Fitting a nanobody to a DUF4440 protein

A phenylalanine sits on a helix beside a strand of the target, a DUF4440 domain-containing protein from Streptomycetaceae, marking a hydrophobic patch bordered by charged residues. The binder is a nanobody whose loops CDR1, CDR2 and CDR3 face this site. All structures and effects on binding here are computed from a model's assessment of the interface, not measured.

Target sequence: MRDDGDGGVGAMAEASAVDTHDGREVVGADLAFFDALVRADGDALDRLLAADFVLVDVMAGSVIPKADLVPLIASRRLEFEAIGADGEEPTVRFFDTTAIVIGRTRMSGRFEGEAFTSRSRYTHVFVTDPAGHAGGWTLVNAQGTRLE

Starting nanobody: QVQLQESGGGLVQAGGSLRLSCAASGNTSIIFVFGWYRQAPGKERELVASIAVAGITNYADSVKGRFTISRDNAKNTVYLQMNSLKPEDTAVYYCAADSEWEIRRDLDPPSDYAYWGQGTQVTVSS

Structure prediction before any mutation:
Amino acid sequence: MRDDGDGGVGAMAEASAVDTHDGREVVGADLAFFDALVRADGDALDRLLAADFVLVDVMAGSVIPKADLVPLIASRRLEFEAIGADGEEPTVRFFDTTAIVIGRTRMSGRFEGEAFTSRSRYTHVFVTDPAGHAGGWTLVNAQGTRLE
Amino acid sequence: QVQLQESGGGLVQAGGSLRLSCAASGNTSIIFVFGWYRQAPGKERELVASIAVAGITNYADSVKGRFTISRDNAKNTVYLQMNSLKPEDTAVYYCAADSEWEIRRDLDPPSDYAYWGQGTQVTVSS
């Protein structure tokens, strides 16, 4: 009897080993999101983000909808110069058509001319359409916690 | 430790094709990016193509449209399909890998991957 739920310590890679879904597809969508941020690619963001996508801002906890985020990026009022891994593999957990990615990034960029750097642990929530309409994973929620 | 072994180099006439392979062994679960580099005699080593774990690719301008990088995660193998080869493609080609990914607005290639193969010679005759 193998249902003894060992508290699912996040350091274990069990979520990536169990798949009716390919975790690499979700990680690919996650990297595509970061790539779109760095390249200020509003069209890519429009395709990657759900219509009701929200981002919870790591600094102030403000809830930023897609309609506000995409113009900020596309106009380069918020720019990213680099986004990279912060020493840790992302984990992916699947719940039917939902994927939850937890990872760590380091970022540098500028907001309205002011330089910033940030290290954070993030949670990104993706969904897929079982009917195959989107063909892939769409980002519905992003939130980060700042690291020292 | 990760070990990389290239194969598939050789002599080919201009306009021809070659497919390079790079087999990774050892602790391959830490690899997030593979790259193909090349070094012609008397020149600096330069990035040709890279592929991240999620399939995001980058190519040098000189090879776009002619070369394709791909990976087979089950085999821990990366391929470089080289079509429409030119004499200036003549070089030793190196496979490289790193455990860190970074997306930068500038396209300067990383010069310091953690793991390198020994290289395979590609010679394109006119």

Numbering runs sequentially along each chain, without an antibody scheme. Each trial is compared with the current lead, initially the starting nanobody, and only improvements carry forward.

Trial 1 makes W101L in CDR3. The binder's Trp101 lies against target Leu31, Phe34, Ile83, Gly84, Ala85 and Thr105, and its backbone hydrogen-bonds to that of Ala85. Think of W101L as a predicted downgrade to binding. The variant has no reliable docked position, suggesting that leucine, though hydrophobic, cannot replace the broad indole ring.

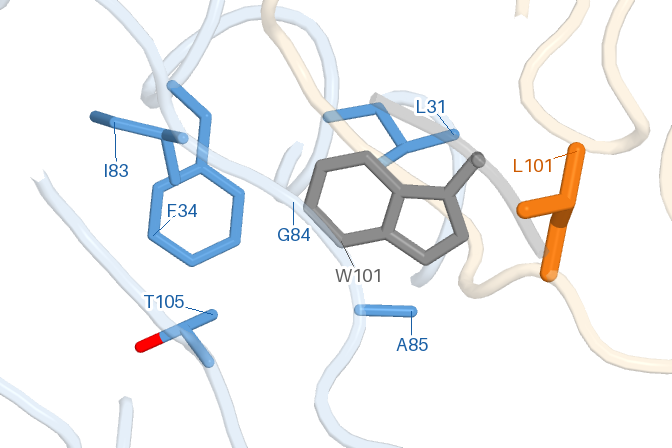
W101L is overlaid on the earlier pose, with the old side chain gray, the new one orange, and target Leu31, Phe34, Ile83, Gly84, Ala85 and Thr105 blue. Dashes in these pictures mark polar contacts in a single prediction; the description keeps to bonds found in a majority of the models.

Trial 2 makes L107G, at a CDR3 leucine with no lasting target contact. With L107G in place, the target is predicted to be engaged about as well as by the current lead. Glycine also stays clear, so this side chain seems dispensable. The lead is unchanged.

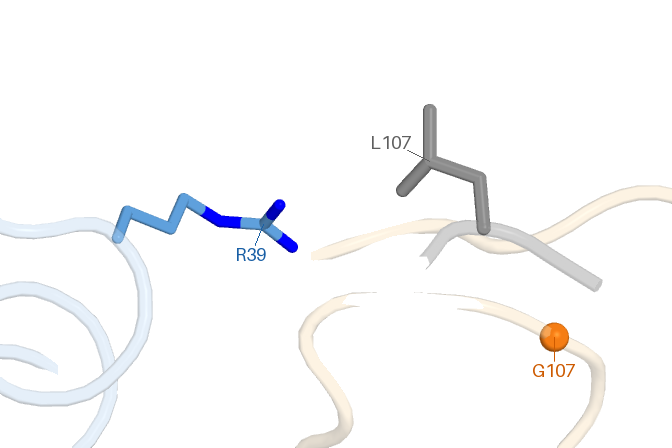
L107G is shown with target Arg39.

Trial 3 makes A54S/W101N. In CDR2, Ala54 touches target Gly28 and Leu31, while Trp101 covers the hydrophobic patch. The pair is a predicted loss for binding, with no trustworthy placement. Losing the indole is a plausible cause, but the serine's share cannot be separated.

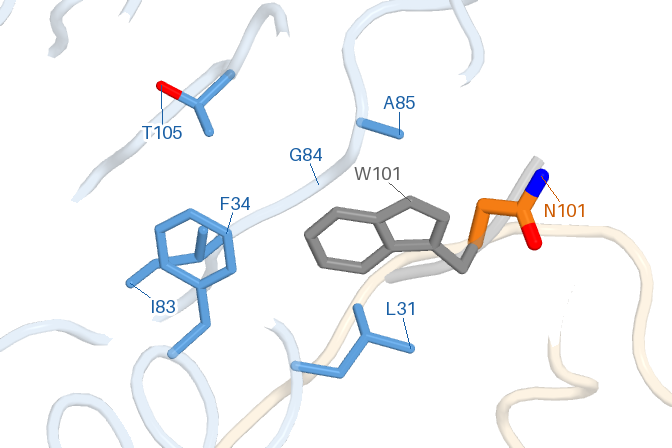
W101N is shown with target Leu31, Phe34 and Ile83.

Trial 4 makes L107F, enlarging the CDR3 leucine that stays off the target. Think of L107F as a neutral substitution for predicted binding. The ring finds no steady partner either, so size appears to matter little here, and leucine stays.

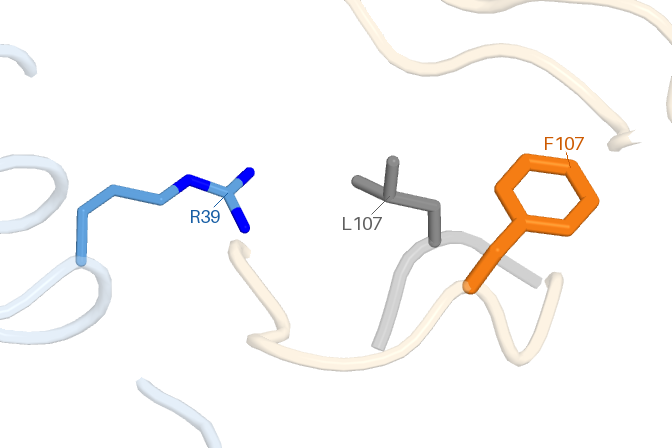
L107F is shown with target Arg39.

Trial 5 makes V53D/R105Y. The binder's Val53 touches target Arg24. Its Arg105 sits near the like-charged target Arg76, forms a salt bridge with Glu79, and meets Glu81 through packing and a backbone hydrogen bond. With both substitutions in place, modelled engagement is worse than the current lead's, and the docking is uncertain. Either a carboxylate at a packing position or the lost salt bridge could be responsible.

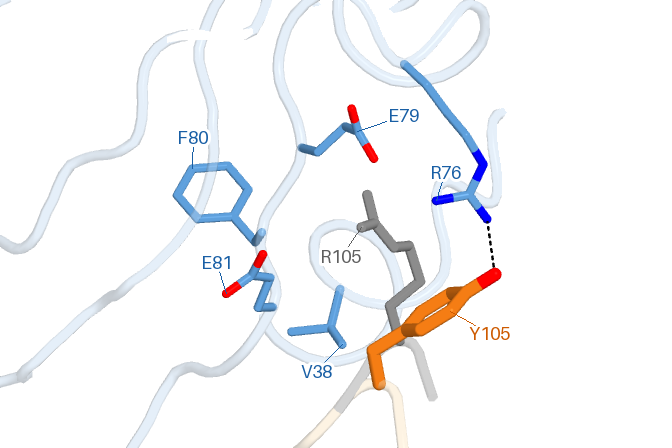
R105Y is shown with target Arg76, Glu79 and Glu81.

Trial 6 makes N58F/W101I. The binder's Asn58 has no regular target partner, whereas Trp101 spans helix and strand. The combination is a computed loss for binding, and no dependable complex emerges. Isoleucine probably shares leucine's shortcomings, although the new phenylalanine may contribute.

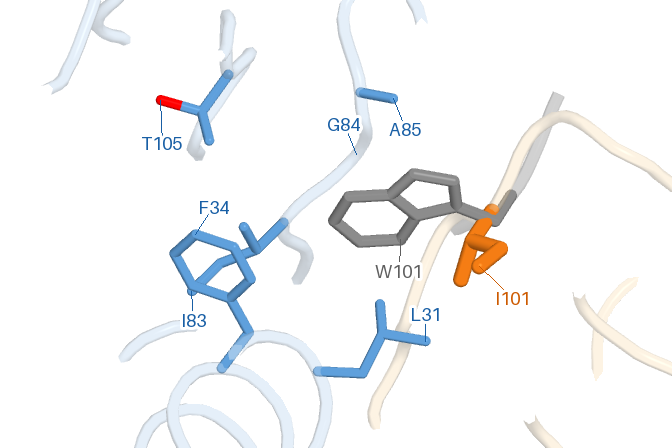
W101I is shown with target Leu31, Phe34 and Ile83.

Trial 7 makes I30Y in CDR1, where isoleucine only grazes target Glu89. Think of I30Y as a predicted upgrade to binding, and it carries forward. The tyrosine rests against target Arg24. The binder's Ser29 gains a hydrogen bond to target Glu89 as its Phe32 leaves that residue, and its Ile56 reaches target Ala32 and Asp35. Aromatic rings pack well against arginine, which may explain the gain.

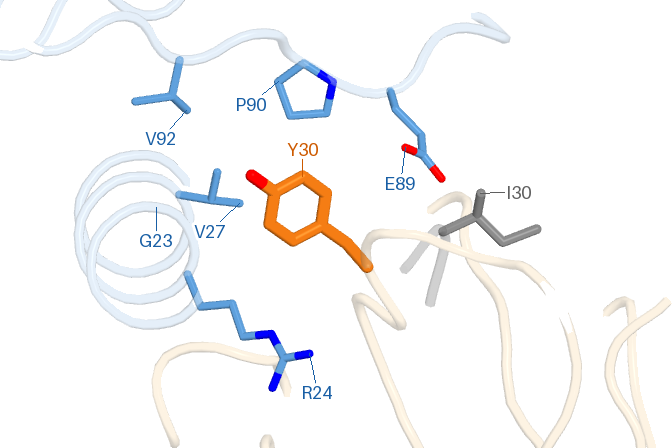
I30Y is shown with target Arg24, Val27 and Glu89, the old binder overlaid on the new pose.

Trial 8 makes F32V in CDR1, where phenylalanine bridges target Val27 and Pro90. With F32V in place, the target is expected to be engaged worse than by the current lead. Valine holds no steady contact, binder Ser29 loses target Glu89, and binder Tyr30 and Val53 lose target Arg24. The ring probably both fills space and positions its neighbours.

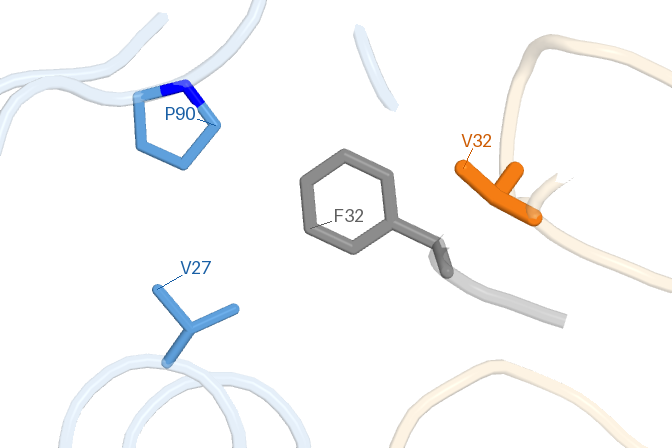
F32V is shown with target Val27 and Pro90.

Trial 9 makes A52S in CDR2, where alanine sits against target Leu31. A52S is a predicted gain for binding and joins I30Y in the lead. Serine itself only brushes Leu31, but the binder's Val53 and Ala54 now meet that leucine, and its Tyr30 reaches target Pro90. Some contacts with target Arg24 and Ala32 lapse. The benefit may come indirectly, from the loop resettling on the helix.

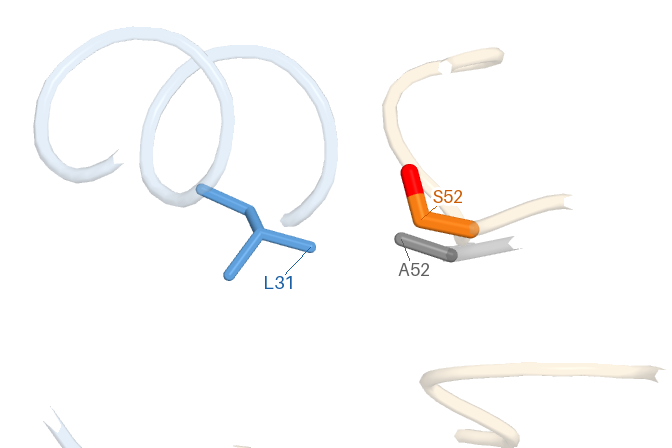
A52S is shown with target Leu31.

Trial 10 applies F32V to this lead, whose Phe32 still touches target Val27 and Pro90. Think of F32V here as a large predicted downgrade. Valine merely skims target Leu31. The binder's Thr28 and Ser29 lose their hydrogen bonds to target Glu89, and its Tyr30 trades target Arg24 for Glu89. Again, the ring appears to organize CDR1.

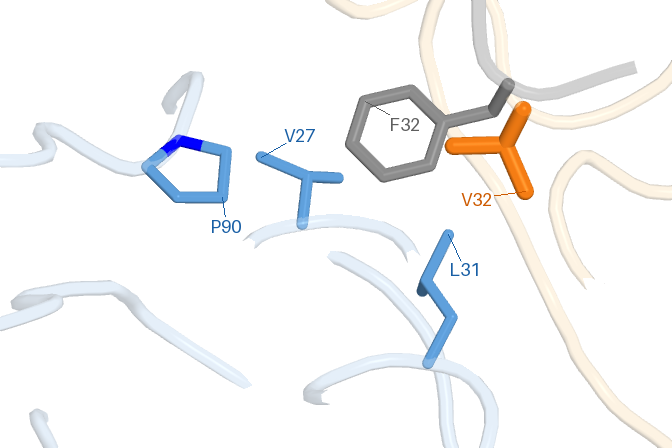
F32V is shown with target Val27, Leu31 and Pro90.

Trial 11 makes D98Q, at a CDR3 aspartate without a stable target contact. With D98Q in place, predicted engagement is worse than the current lead's. Glutamine finds no partner either. The binder's Glu100 gains contacts with target Ala85 and Gly87, but its Thr28, Tyr30 and Val53 lose target Glu89, Pro90 and Leu31, respectively. An indirect change in loop shape is a possible cause.

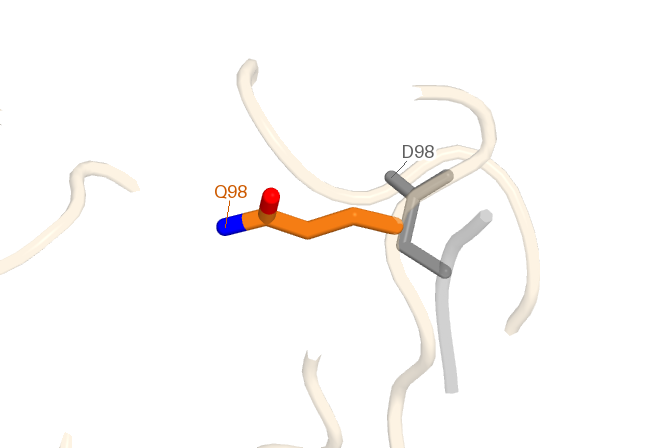
D98Q is shown with no target residue near enough to draw.

Trial 12 makes W101N alone, replacing the ring that lies among target Leu31, Phe34 and Ile83. W101N is a large predicted loss for binding, and the nanobody cannot be placed with confidence. A small polar amide presumably suits this nonpolar surface poorly.

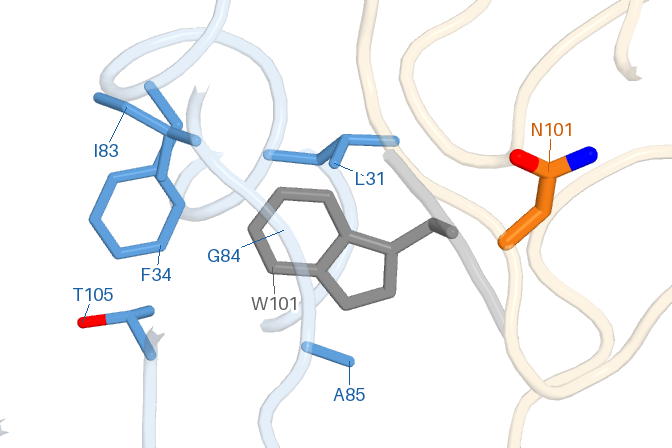
W101N is overlaid on the earlier pose, with target Leu31, Phe34 and Ile83.

Trial 13 makes V53I in CDR2, where valine now touches target Val27, Gly28 and Leu31. Think of V53I as a predicted upgrade, which the lead adopts. Isoleucine keeps those contacts and adds target Arg24. Its extra carbon likely extends the packing along the helix, where glycine leaves room for a close approach.

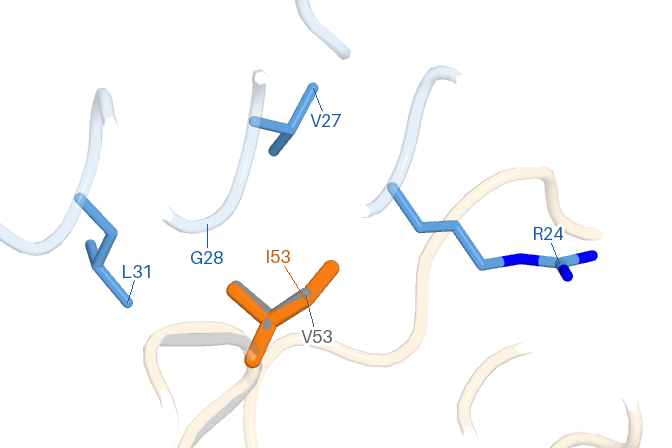
V53I is shown with target Arg24, Val27, Gly28 and Leu31.

Trial 14 makes D98Q/E100G in CDR3. Asp98 has no steady partner, and Glu100 lightly touches target Ala85. With both in place, the target is predicted to be engaged better than by the current lead, so both carry forward. The new residues touch no more than the old, leaving the gain unexplained by direct contacts. Elsewhere, binder Arg105 hydrogen-bonds to the backbone of target Phe80 and binder Ile56 regains target Ala32, while some CDR1 and CDR2 packing lapses. Since D98Q alone hurt an earlier lead, glycine may help by relaxing the loop, but no variant isolates it.

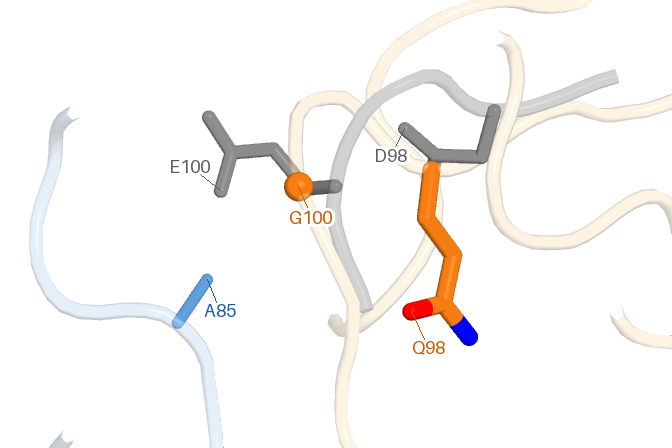
D98Q/E100G is shown with target Ala85.

Trial 15 applies W101N to the updated lead, where tryptophan retains its helix and strand contacts. W101N is a modelled loss for binding. Asparagine keeps only the backbone hydrogen bond to target Ala85, and the nanobody shifts, bringing its Tyr30 onto target Gly28 and Leu31 and breaking CDR1's hydrogen bonds to target Glu89. Backbone pairing alone seems unable to hold the original position.

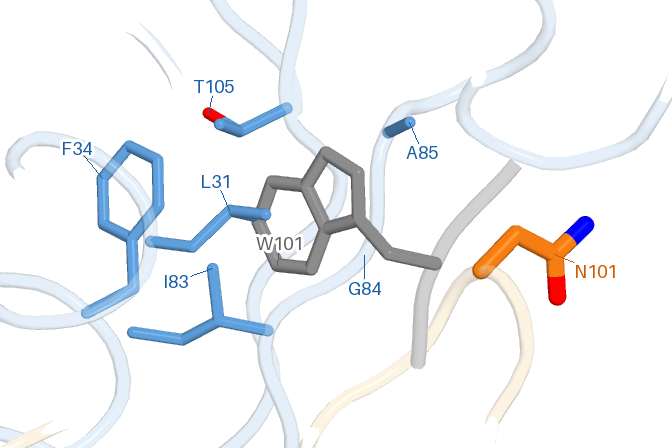
W101N is shown with target Leu31, Phe34 and Ala85.

Trial 16 makes F32V/W101N, replacing the ring on target Val27 and Pro90 and the ring on the hydrophobic patch. Think of the pair as a large predicted downgrade. Valine has no persistent contact, and asparagine retains just the backbone bond to target Ala85. The nanobody shifts, and a new hydrogen bond from its Ser52 to target Asp35 apparently cannot offset the lost packing.

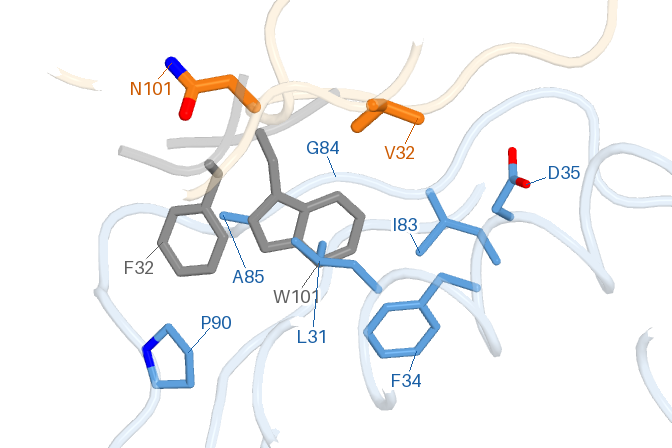
F32V/W101N is shown with target Phe34, Asp35, Ala85 and Pro90.

Trial 17 makes S52D/W101N. The binder's Ser52 grazes target Leu31, part of the patch under Trp101. With both substitutions in place, predicted engagement is far worse than the current lead's. In a shifted complex, aspartate has no steady partner, and asparagine only brushes target Gly84 and Ala85, without its backbone bond. The drop is larger than for W101N alone on this lead, suggesting that a charge near target Leu31 adds a penalty.

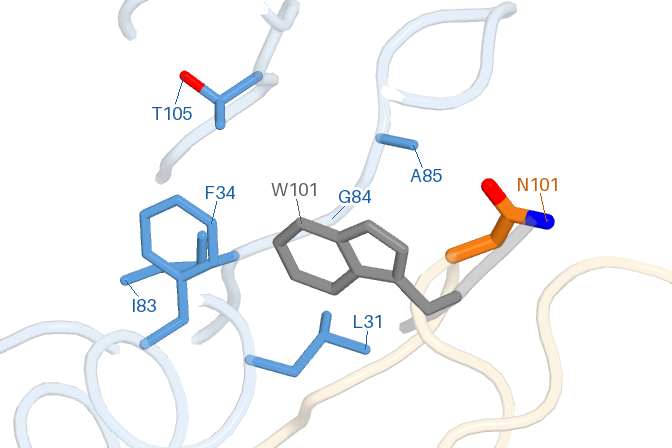
W101N is shown with target Leu31, Gly84 and Ala85.

The best design is the lead from trial 14, carrying I30Y/A52S/V53I/D98Q/E100G. It is predicted to bind far better than the start, with a confidently modelled interface.

Final nanobody: QVQLQESGGGLVQAGGSLRLSCAASGNTSYIFVFGWYRQAPGKERELVASISIAGITNYADSVKGRFTISRDNAKNTVYLQMNSLKPEDTAVYYCAAQSGWEIRRDLDPPSDYAYWGQGTQVTVSS

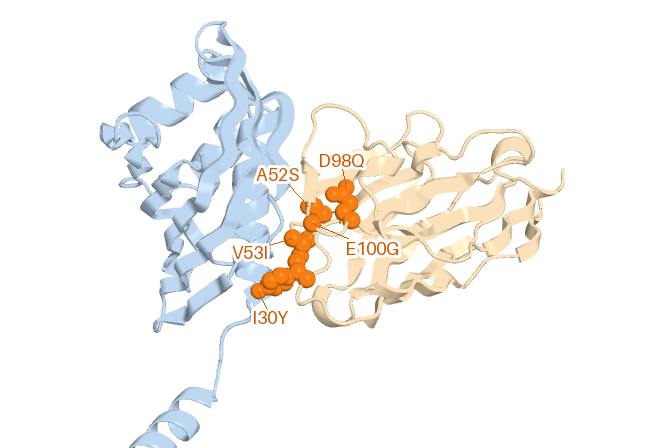
The final complex shows the target in pale blue and the binder in pale orange, with side chains that differ from the start as orange spheres.

Against this target, the predictions favor tryptophan at binder position 101, covering the patch around target Leu31, Phe34 and Ile83, and phenylalanine at 32, bridging target Val27 and Pro90. They also favor tyrosine at 30 against target Arg24, isoleucine at 53 along the helix, and a small, uncharged serine at 52. Binder Gln98 is favored only in company with Gly100, while position 107 tolerates both glycine and phenylalanine.

Supporting contacts, not tested individually, run from binder Thr28 and Ser29 to target Glu89, from binder Ile103 to target Phe34 and Val38, and through salt bridges from binder Glu102 and Arg105 to target Arg106 and Glu79, respectively. The predictions argue against smaller aliphatic or polar residues at binder position 101 and against valine at 32. More tentatively, because each was tried only in combination, they disfavor aspartate at 52 or 53 and the loss of arginine at 105.